The binder covers a largely helical surface of a response regulator receiver domain-containing protein from Pseudozobellia, where acidic side chains lie among a few leucines. The binder is a nanobody (VHH), and the target sequence may be just one domain of its protein. Every structure and binding effect described here is a computed prediction, and none has been measured.

Target: MRELLTDICIIDDDAISVFGLKRGLKKLYPSKDLDPVVFENGLDALEDFEQRRRDGQKLPTIIFIDLNMPVLGGWEFMDEFSNSHPSKETWPEIFIMSSSINPDDHEKARFYGLEGHYLTKPVNKETLEKVLPKAGRP

Starting nanobody: EVQLVESGGGLVQAGGSLGLSCSASGLTGRNIFMGWYRQAPGKQREFVARILSSGSAEYADTVKGRFTISRDNAKNTVYLQMNSLKPEDTAVYYCSSRVLGEEEYWGQGTLVTVSS

Modelled complex:
Amino acid sequence: MRELLTDICIIDDDAISVFGLKRGLKKLYPSKDLDPVVFENGLDALEDFEQRRRDGQKLPTIIFIDLNMPVLGGWEFMDEFSNSHPSKETWPEIFIMSSSINPDDHEKARFYGLEGHYLTKPVNKETLEKVLPKAGRP
Amino acid sequence: EVQLVESGGGLVQAGGSLGLSCSASGLTGRNIFMGWYRQAPGKQREFVARILSSGSAEYADTVKGRFTISRDNAKNTVYLQMNSLKPEDTAVYYCSSRVLGEEEYWGQGTLVTVSS
């Protein structure tokens, strides 16, 4: 089993949000050399995962995905991803990022088993501290 | 070999309706999007509508409320119902299919002519 922070994927088209998330991770794990891969939409991420599959490479260990993105949004990504990977035990740890408190989004999170993985933006060190492992912190 | 075949084009009176269909065959990968683009004489090809395998659809502003896209995943077929047609809708309509990890595939197009 790979450690959770070995292969981090961020899917978010907002450069400020991505920067904040990267800073939060660095503050929480300052001794780790974290190098997240960033995609600006769900389709680019799915394309990368398909290329990994063809190359015999593993999925990311963790995904942070925003709901509102152009081309293919967060829930459209989840639908395509879950259909492509029906065995949930092989999934990355997936965290949803949203500035919305829309009840429909909470119901969708429950459907995918992600109720505890719903993060309200802005996602910062304090948000991450509540959901990421204490191991590997100073 | 991947082939996209459009059908249903033709001449229609303004205010009328027309249904297009497009069947994709020979696909070996996951067909994420199917959609329609159009190109009028002397213009660039423009987006009309697209639909995810989930059924989620997106439309160009110029056709919202008049056109409806749908798909049959089992048949790899996409449909475009065009209502309240205008002369400005006159164009060659191209079917497209975006297959995960591959190039986007295109049909040869079907002509729609809307007369006033």
């Amino acid at each position: 089993m790979r450690e959770l922070l070995t292969d981090i994927c961020i899917i978010d088209d907002d450069a400020i949000s991505v920067f904040g998330l990267k800073r939060g991770l660095k503050k929480l794990y300052p001794s780790k050399d974290l190098d997240p891969v960033v995609f600006e939409n769900g389709l680019d991420a799915l394309e990368d995962f398909e290329q990994r599959r063809r190359d015999g490479q593993k999925l990311p260990t963790i995904i942070f995905i925003d709901l509102n993105m152009p081309v293919l949004g967060g829930w459209e990504f989840m639908d395509e991803f879950s259909n492509s990977h029906p065995s949930k035990e092989t999934w990355p740890e997936i965290f949803i990022m949203s500035s919305s408190i829309n009840p429909d989004d909470h119901e969708k999170a429950r459907f995918y088993g992600l109720e505890g993985h719903y993060l309200t933006k802005p996602v910062n060190k304090e948000t991450l501290e509540k959901v990421l492992p204490k191991a590997g912190r100073p | 070999e991947v082939q996209l075949v459009e059908s249903g084009g033709g001449l229609v009176q303004a205010g009328g309706s027309l249904g297009l269909s497009c069947s994709a065959s020979g696909l070996t990968g996951r067909n994420i999007f199917m959609g329609w683009y159009r190109q009028a004489p002397g213009k660039q090809r423009e987006f009309v509508a697209r639909i995810l395998s989930s059924g989620s659809a997106e439309y160009a502003d110029t056709v919202k409320g008049r056109f409806t896209i749908s798909r049959d995943n089992a048949k790899n077929t996409v449909y475009l119902q065009m209502n309240s047609l205008k002369p400005e809708d006159t164009a060659v309509y191209y079917c497209s299919s975006r297959v995960l990890g591959e190039e986007e595939y295109w049909g040869q197009g079907t002509l729609v002519t809307v007369s006033s």

Residues are numbered sequentially along each chain, not by an antibody scheme. At the start, CDR1 brings R30 to target E80, N83 and S84, I32 to target E80, and F33 to target L43. In CDR2, L52 rests against target E76 and S53 hydrogen-bonds to target E80. In CDR3, R98 and G101 engage target E47, while L100 lies across target L46, E47 and E50. Every swap is in the binder, and each mutant is built from and compared with the best design so far, called the working design.

What does L52R do in CDR2? By the model, the mutant is less likely to bind. Leucine rests against target E76, and although arginine offers that glutamate an opposite charge, the mutant cannot be placed reliably on the target. The site may suit a nonpolar side chain better than a long, charged one. L52 stays.

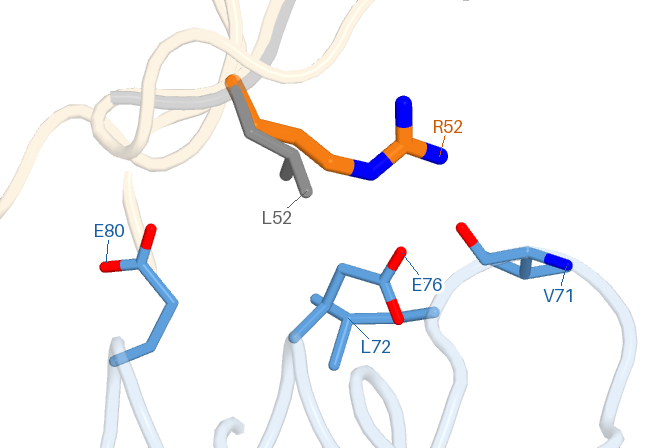
L52R is overlaid on the earlier pose near target V71, L72, E76 and E80, with the old side chain gray, the new one orange and target residues blue. The close-ups each come from a single predicted structure, whose polar contacts are dashed; the text counts only contacts that most of the models share.

How does R98Y fare in CDR3? This mutant is more likely to bind, by the model, and becomes the working design. Arginine forms a salt bridge with target E47, whereas tyrosine hydrogen-bonds to E47 and lies against both it and target L43. Binder L52 also gains contact with target L72. Tyrosine probably suits this mixed patch because its ring covers nonpolar surface while its hydroxyl still serves the carboxylate.

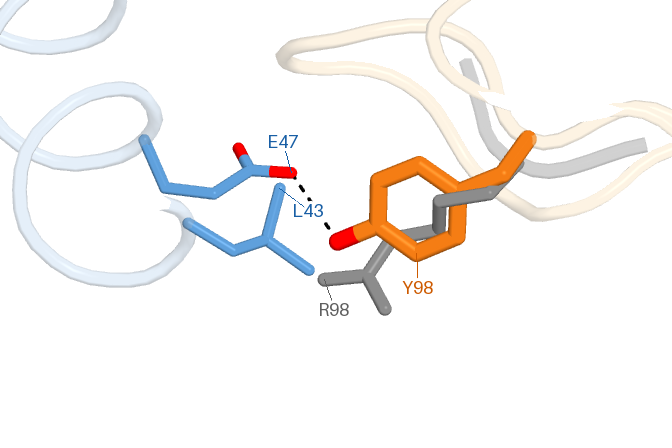
R98Y is shown with target L43 and E47.

What follows from S53R in CDR2? The model finds the mutant about as likely to bind as the working design. Serine's hydrogen bond to target E80 becomes a salt bridge. One polar link replaces another, and the added charge attraction may be offset by the cost of desolvating and ordering a long side chain. S53 is retained.

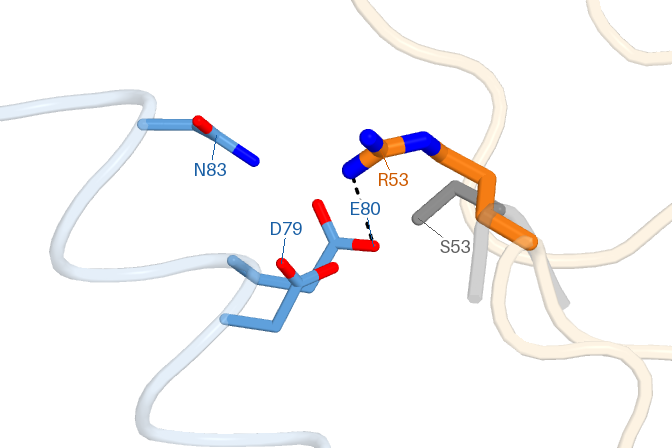
S53R appears beside target D79, E80 and N83.

What if I32V, L52F and L100F are made together, one in each CDR? Binding becomes far less likely in the model. The original side chains meet target E80, target L72 and E76, and target L46, E47 and E50, respectively, but the mutant has no dependable bound arrangement. The new rings may crowd the surface, or valine may fall short of it, and the three effects cannot be separated. None is kept.

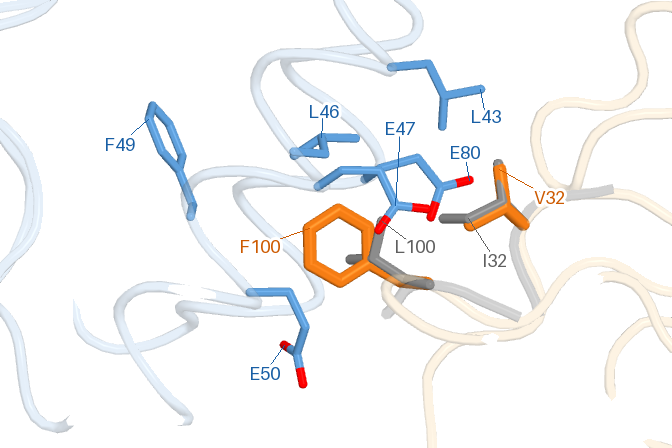
L100F and I32V are overlaid on the earlier pose with target L43, L46, E47, F49, E50 and E80.

What comes of G101L in CDR3? The model rates the mutant more likely to bind, making it the working design. Glycine offers only backbone hydrogen bonds, to target E47 and R54. Leucine keeps the first and lays its side chain across target E47, E50, Q51 and R54, whose carbon stems can offer nonpolar contact despite their polar tips.

That added coverage plausibly helps, though the interface also shifts elsewhere. Binder R50 gains a salt bridge with target E76, and the backbones of binder S53 and S54 bond to target E80, while Y98 no longer leans on target E47.

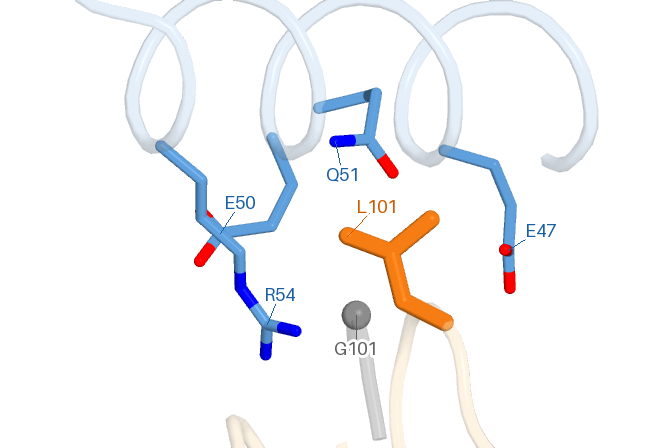
G101L is drawn with target E47, E50, Q51 and R54.

How do S54N and L101R work as a pair? The mutant is far less likely to bind, by the model. Binder S54 supplies a backbone bond to target E80 and L101 covers the patch from target E47 to R54, but no trustworthy complex emerges once they change. Arginine might be repelled by target R54, or asparagine might fit poorly in CDR2. Both swaps are dropped.

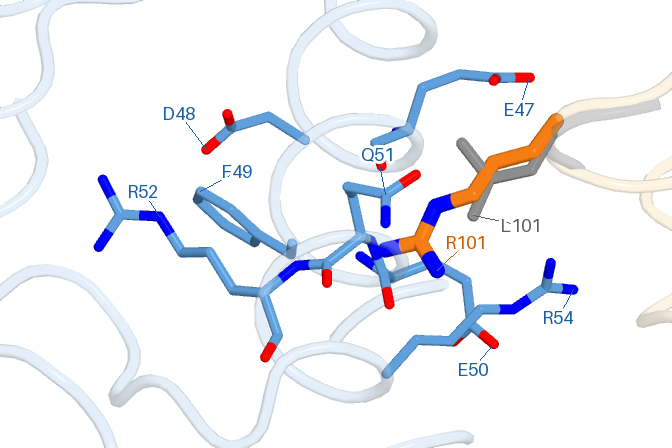
L101R is overlaid on the earlier pose among target E47, D48, F49, E50, Q51, R52 and R54.

What about S54G with L101I? The model makes this mutant less likely to bind, so the working design stands. Glycine loses the backbone bond to target E80 and only grazes D79 and E80. Isoleucine still covers target E50, Q51 and R54 but loses both the bond and the side-chain contact with E47, perhaps because it branches nearer the backbone. Binder R50 also loses its salt bridge, although binder R30 settles against target S84 and binder E58 is no longer close to the like charge of target E76.

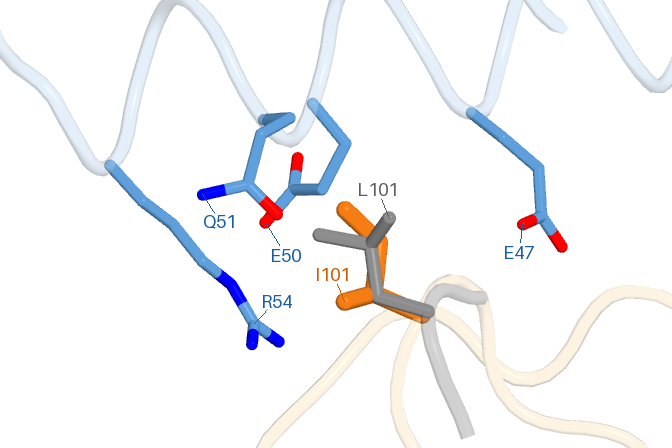
L101I is shown against target E47, E50, Q51 and R54.

What does S54G do alone? By the model, it leaves the nanobody less likely to bind and is not adopted. The backbone bond to target E80 survives, and Y98 regains contact with target E47. However, binder R50 loses target E76, L52 loses target L72, and L101 loses its backbone bond to target E47. Glycine's flexibility may let the binder shift in this setting, and L101I is evidently not needed for a decline.

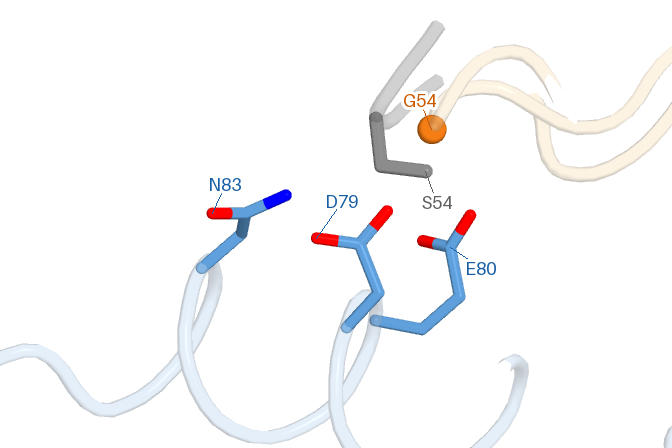
S54G appears near target D79, E80 and N83.

What happens with F33G, L52F and L101D? The chance of binding falls steeply in the model, and all three are discarded. Binder F33 meets target L43, L52 meets target L72 and E76, and L101 spans target E47 to R54, whereas the mutant yields no reliable contacts to compare. Aspartate beside target E47 and E50 could be repelled, but losing one ring and adding another may matter too.

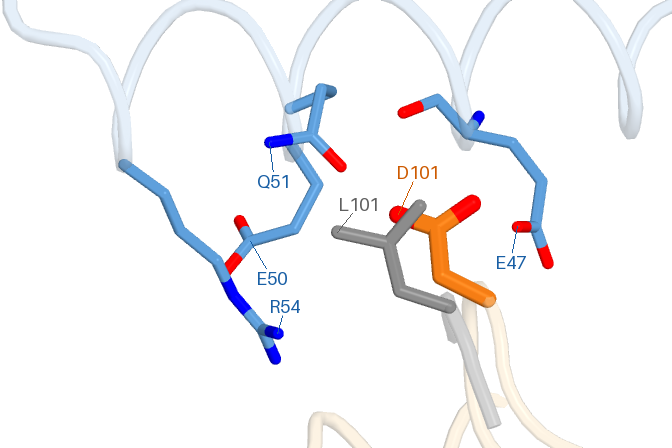
L101D is overlaid on the earlier pose with target E47, E50, Q51 and R54.

Where do R30H and S53K lead? They give a mutant the model considers less likely to bind, and neither is kept. Binder R30 holds target E80 by a salt bridge and a bond to its backbone, and also hydrogen-bonds to target S84. Histidine, shorter and mostly neutral, only brushes them. Lysine retains just the backbone bond from position 53 to target E80, and binder R50 loses its salt bridge. The thinner network around E80 is a plausible cause.

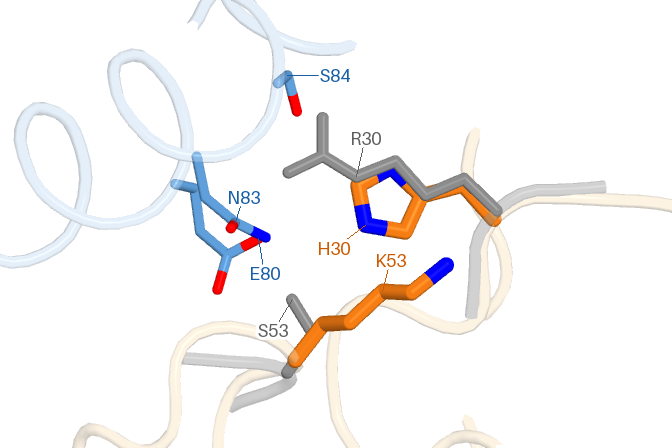
R30H and S53K are drawn with target E80, N83 and S84.

How does CDR3 respond to Y98F, L100M and L101F? By the model, the mutant is much less likely to bind. The original trio covers the target from L43 to R54, with hydrogen bonds to E47, but the new trio gives no convincing placement. A hydroxyl disappears and two leucines change shape at once, so no single cause can be assigned. The original residues remain.

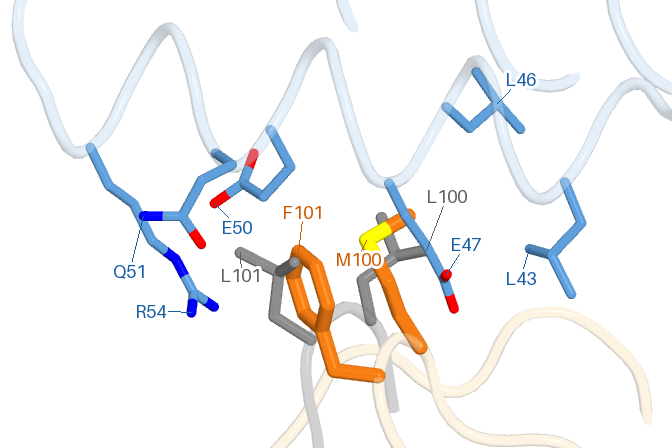
L101F and L100M are shown with target L43, L46, E47, E50, Q51 and R54.

What is the effect of I32D, L52Y and S56A? This mutant is far less likely to bind in the model and is set aside. Binder I32 rests on target E80, L52 rests on target L72 and E76, and S56 skims target D79. After the swaps, the binder's position is uncertain. Aspartate facing E80 suggests charge repulsion, and tyrosine may be too broad for position 52, but neither is tested alone.

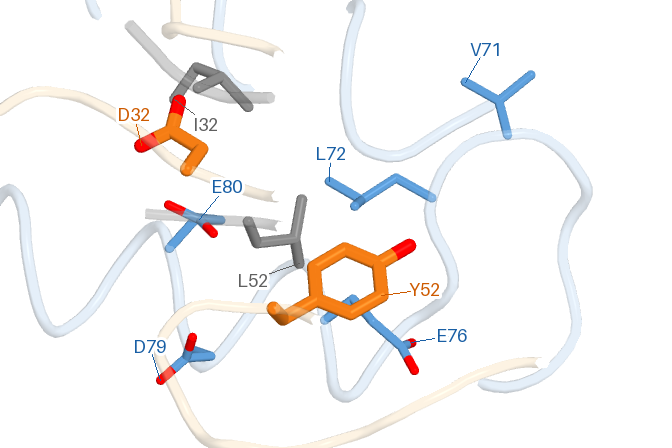
L52Y and I32D are overlaid on the earlier pose near target V71, L72, E76, D79 and E80.

What do S56L and Y98F bring? The model judges the mutant less likely to bind, leaving the working design unchanged. Leucine turns serine's faint contact with target D79 into fuller contact with E76 and D79. Phenylalanine still meets target L43 but has no hydroxyl for E47, and binder S54 loses its backbone bond to target E80. The lost hydrogen bonds may outweigh the extra coverage.

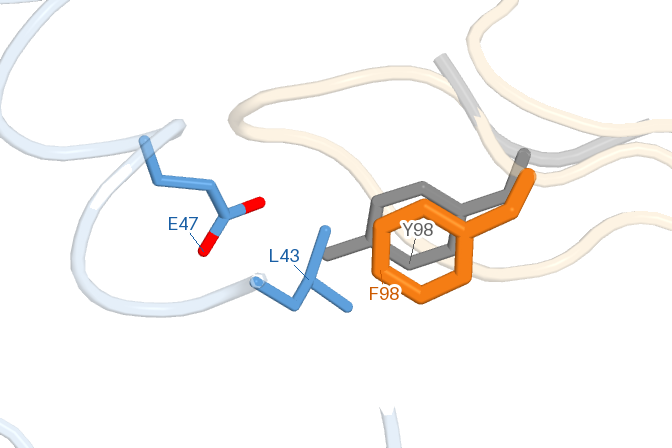
Y98F appears with target L43 and E47.

How do F33G, S54A and L101P combine? Binding is about equally likely, by the model, and the mutant is not carried forward. Glycine gives up target L43, and proline retains only target R54. Alanine keeps the backbone bond to target E80 and nestles against D79 and E80. Binder S56 gains a hydrogen bond to target E76, Y98 regains contact with target E47, and binder E58 is no longer near E76, though binder R50 loses a bond to the backbone of target V71. Gains and losses seem to balance.

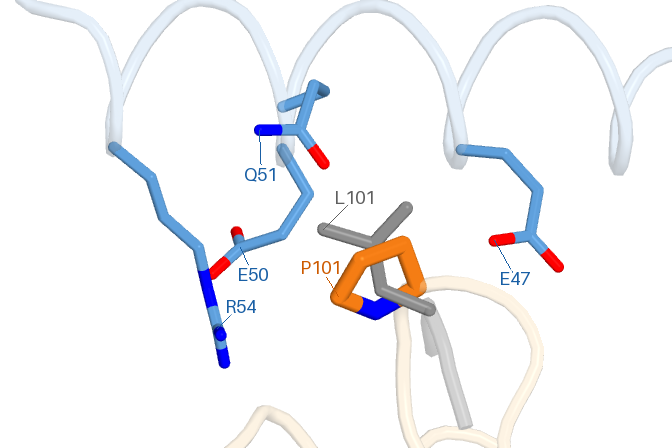
L101P is drawn beside target E47, E50, Q51 and R54.

What does S54R do by itself? The model finds this mutant far less likely to bind, so serine stays. Serine bonds through its backbone to target E80, while the arginine version has no credible bound position. Even with acidic target D79 and E80 nearby, positive charge does not help, which suggests that this spot has little room for a long side chain.

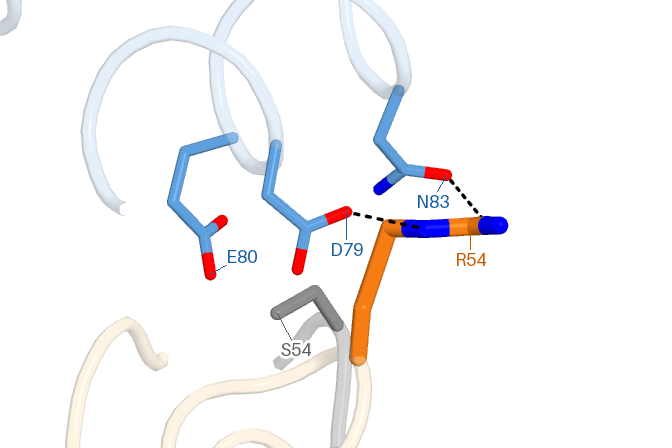
S54R is shown near target D79, E80 and N83.

What results from S53T, S54G and E103G? The mutant is more likely to bind, by the model, and takes over as the working design. Threonine keeps the side-chain hydrogen bond to target E80 but not the backbone one. Glycine 54 loses its bond to E80 and lightly meets target D79 and N83, and binder R30 loses its bond to target S84. Position 103 has no lasting target contact before or after.

These contacts do not explain the gain. Removing a negative charge may help against an acidic surface, or threonine may steady the loop. Since S54G alone is unfavorable, the accompanying swaps appear to matter.

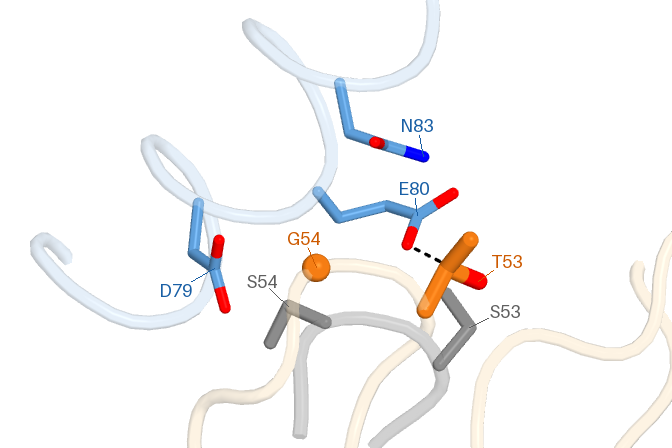
S54G and S53T appear with target D79, E80 and N83.

What do L52M and E58K do together in CDR2? By the model, they make the nanobody more likely to bind, and both join the working design. Leucine contacts target L72 and E76, whereas flexible methionine lies along E76 and D79. Binder E58 holds a negative charge near target E76, and lysine removes that mismatch while making only slight contact. Binder G54 also gains a backbone bond to target D79. Relieved repulsion and a better fit could both contribute.

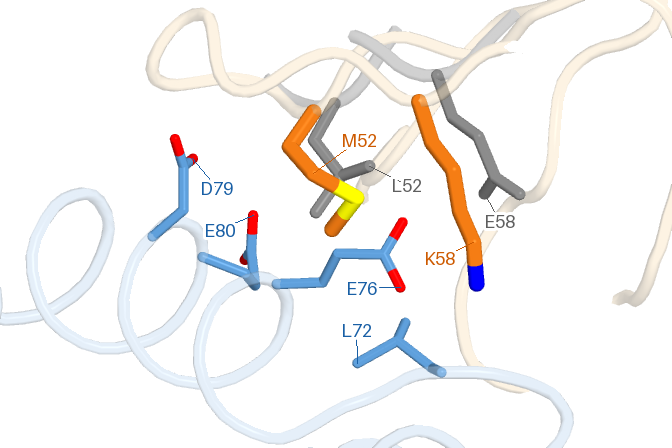
L52M and E58K are drawn with target L72, E76, D79 and E80.

That working design is the best overall, carrying L52M, S53T, S54G, E58K, R98Y, G101L and E103G. By the model it is far more likely to bind than the starting nanobody, although its predicted interface is only moderately certain.

Final nanobody: EVQLVESGGGLVQAGGSLGLSCSASGLTGRNIFMGWYRQAPGKQREFVARIMTGGSAKYADTVKGRFTISRDNAKNTVYLQMNSLKPEDTAVYYCSSYVLLEGEYWGQGTLVTVSS

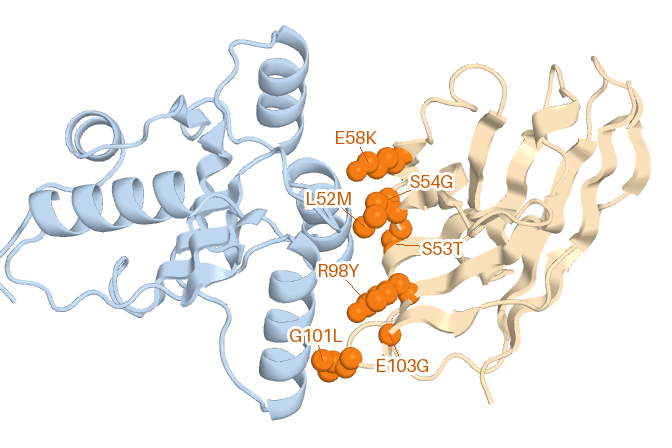
The whole final complex shows the target in pale blue and the binder in pale orange, with side chains that differ from the start as orange spheres.

For this target, the predictions favor a CDR3 that combines nonpolar coverage with hydrogen bonds to target E47. Tyrosine at binder position 98 serves target L43 and E47, leucine at 100 covers target L46, E47 and E50, and leucine at 101 extends the cover to target Q51 and R54. R98Y and G101L have the clearest support, since each helps as a single swap.

Around target E76, D79 and E80, the predictions favor the arginines at binder positions 30 and 50, which form salt bridges with E80 and E76, and a small hydroxyl-bearing residue at 53. Position 54 appears to need a small side chain, and in the final design the backbones of binder 54 to 56 all bond to target D79. Nonpolar residues complete the fit, with I32 on target E80, F33 on target L72, and a nonaromatic side chain such as methionine at 52.

The predictions argue against arginine at binder 52 or 54, so an acidic target does not reward positive charge everywhere. More tentatively, because these swaps occur only in combinations, they discourage rings at 52, 100 and 101, charges at 101, loss of the hydroxyl at 98, and acidic residues at 32 or 58, where the binder faces the target's own carboxylates.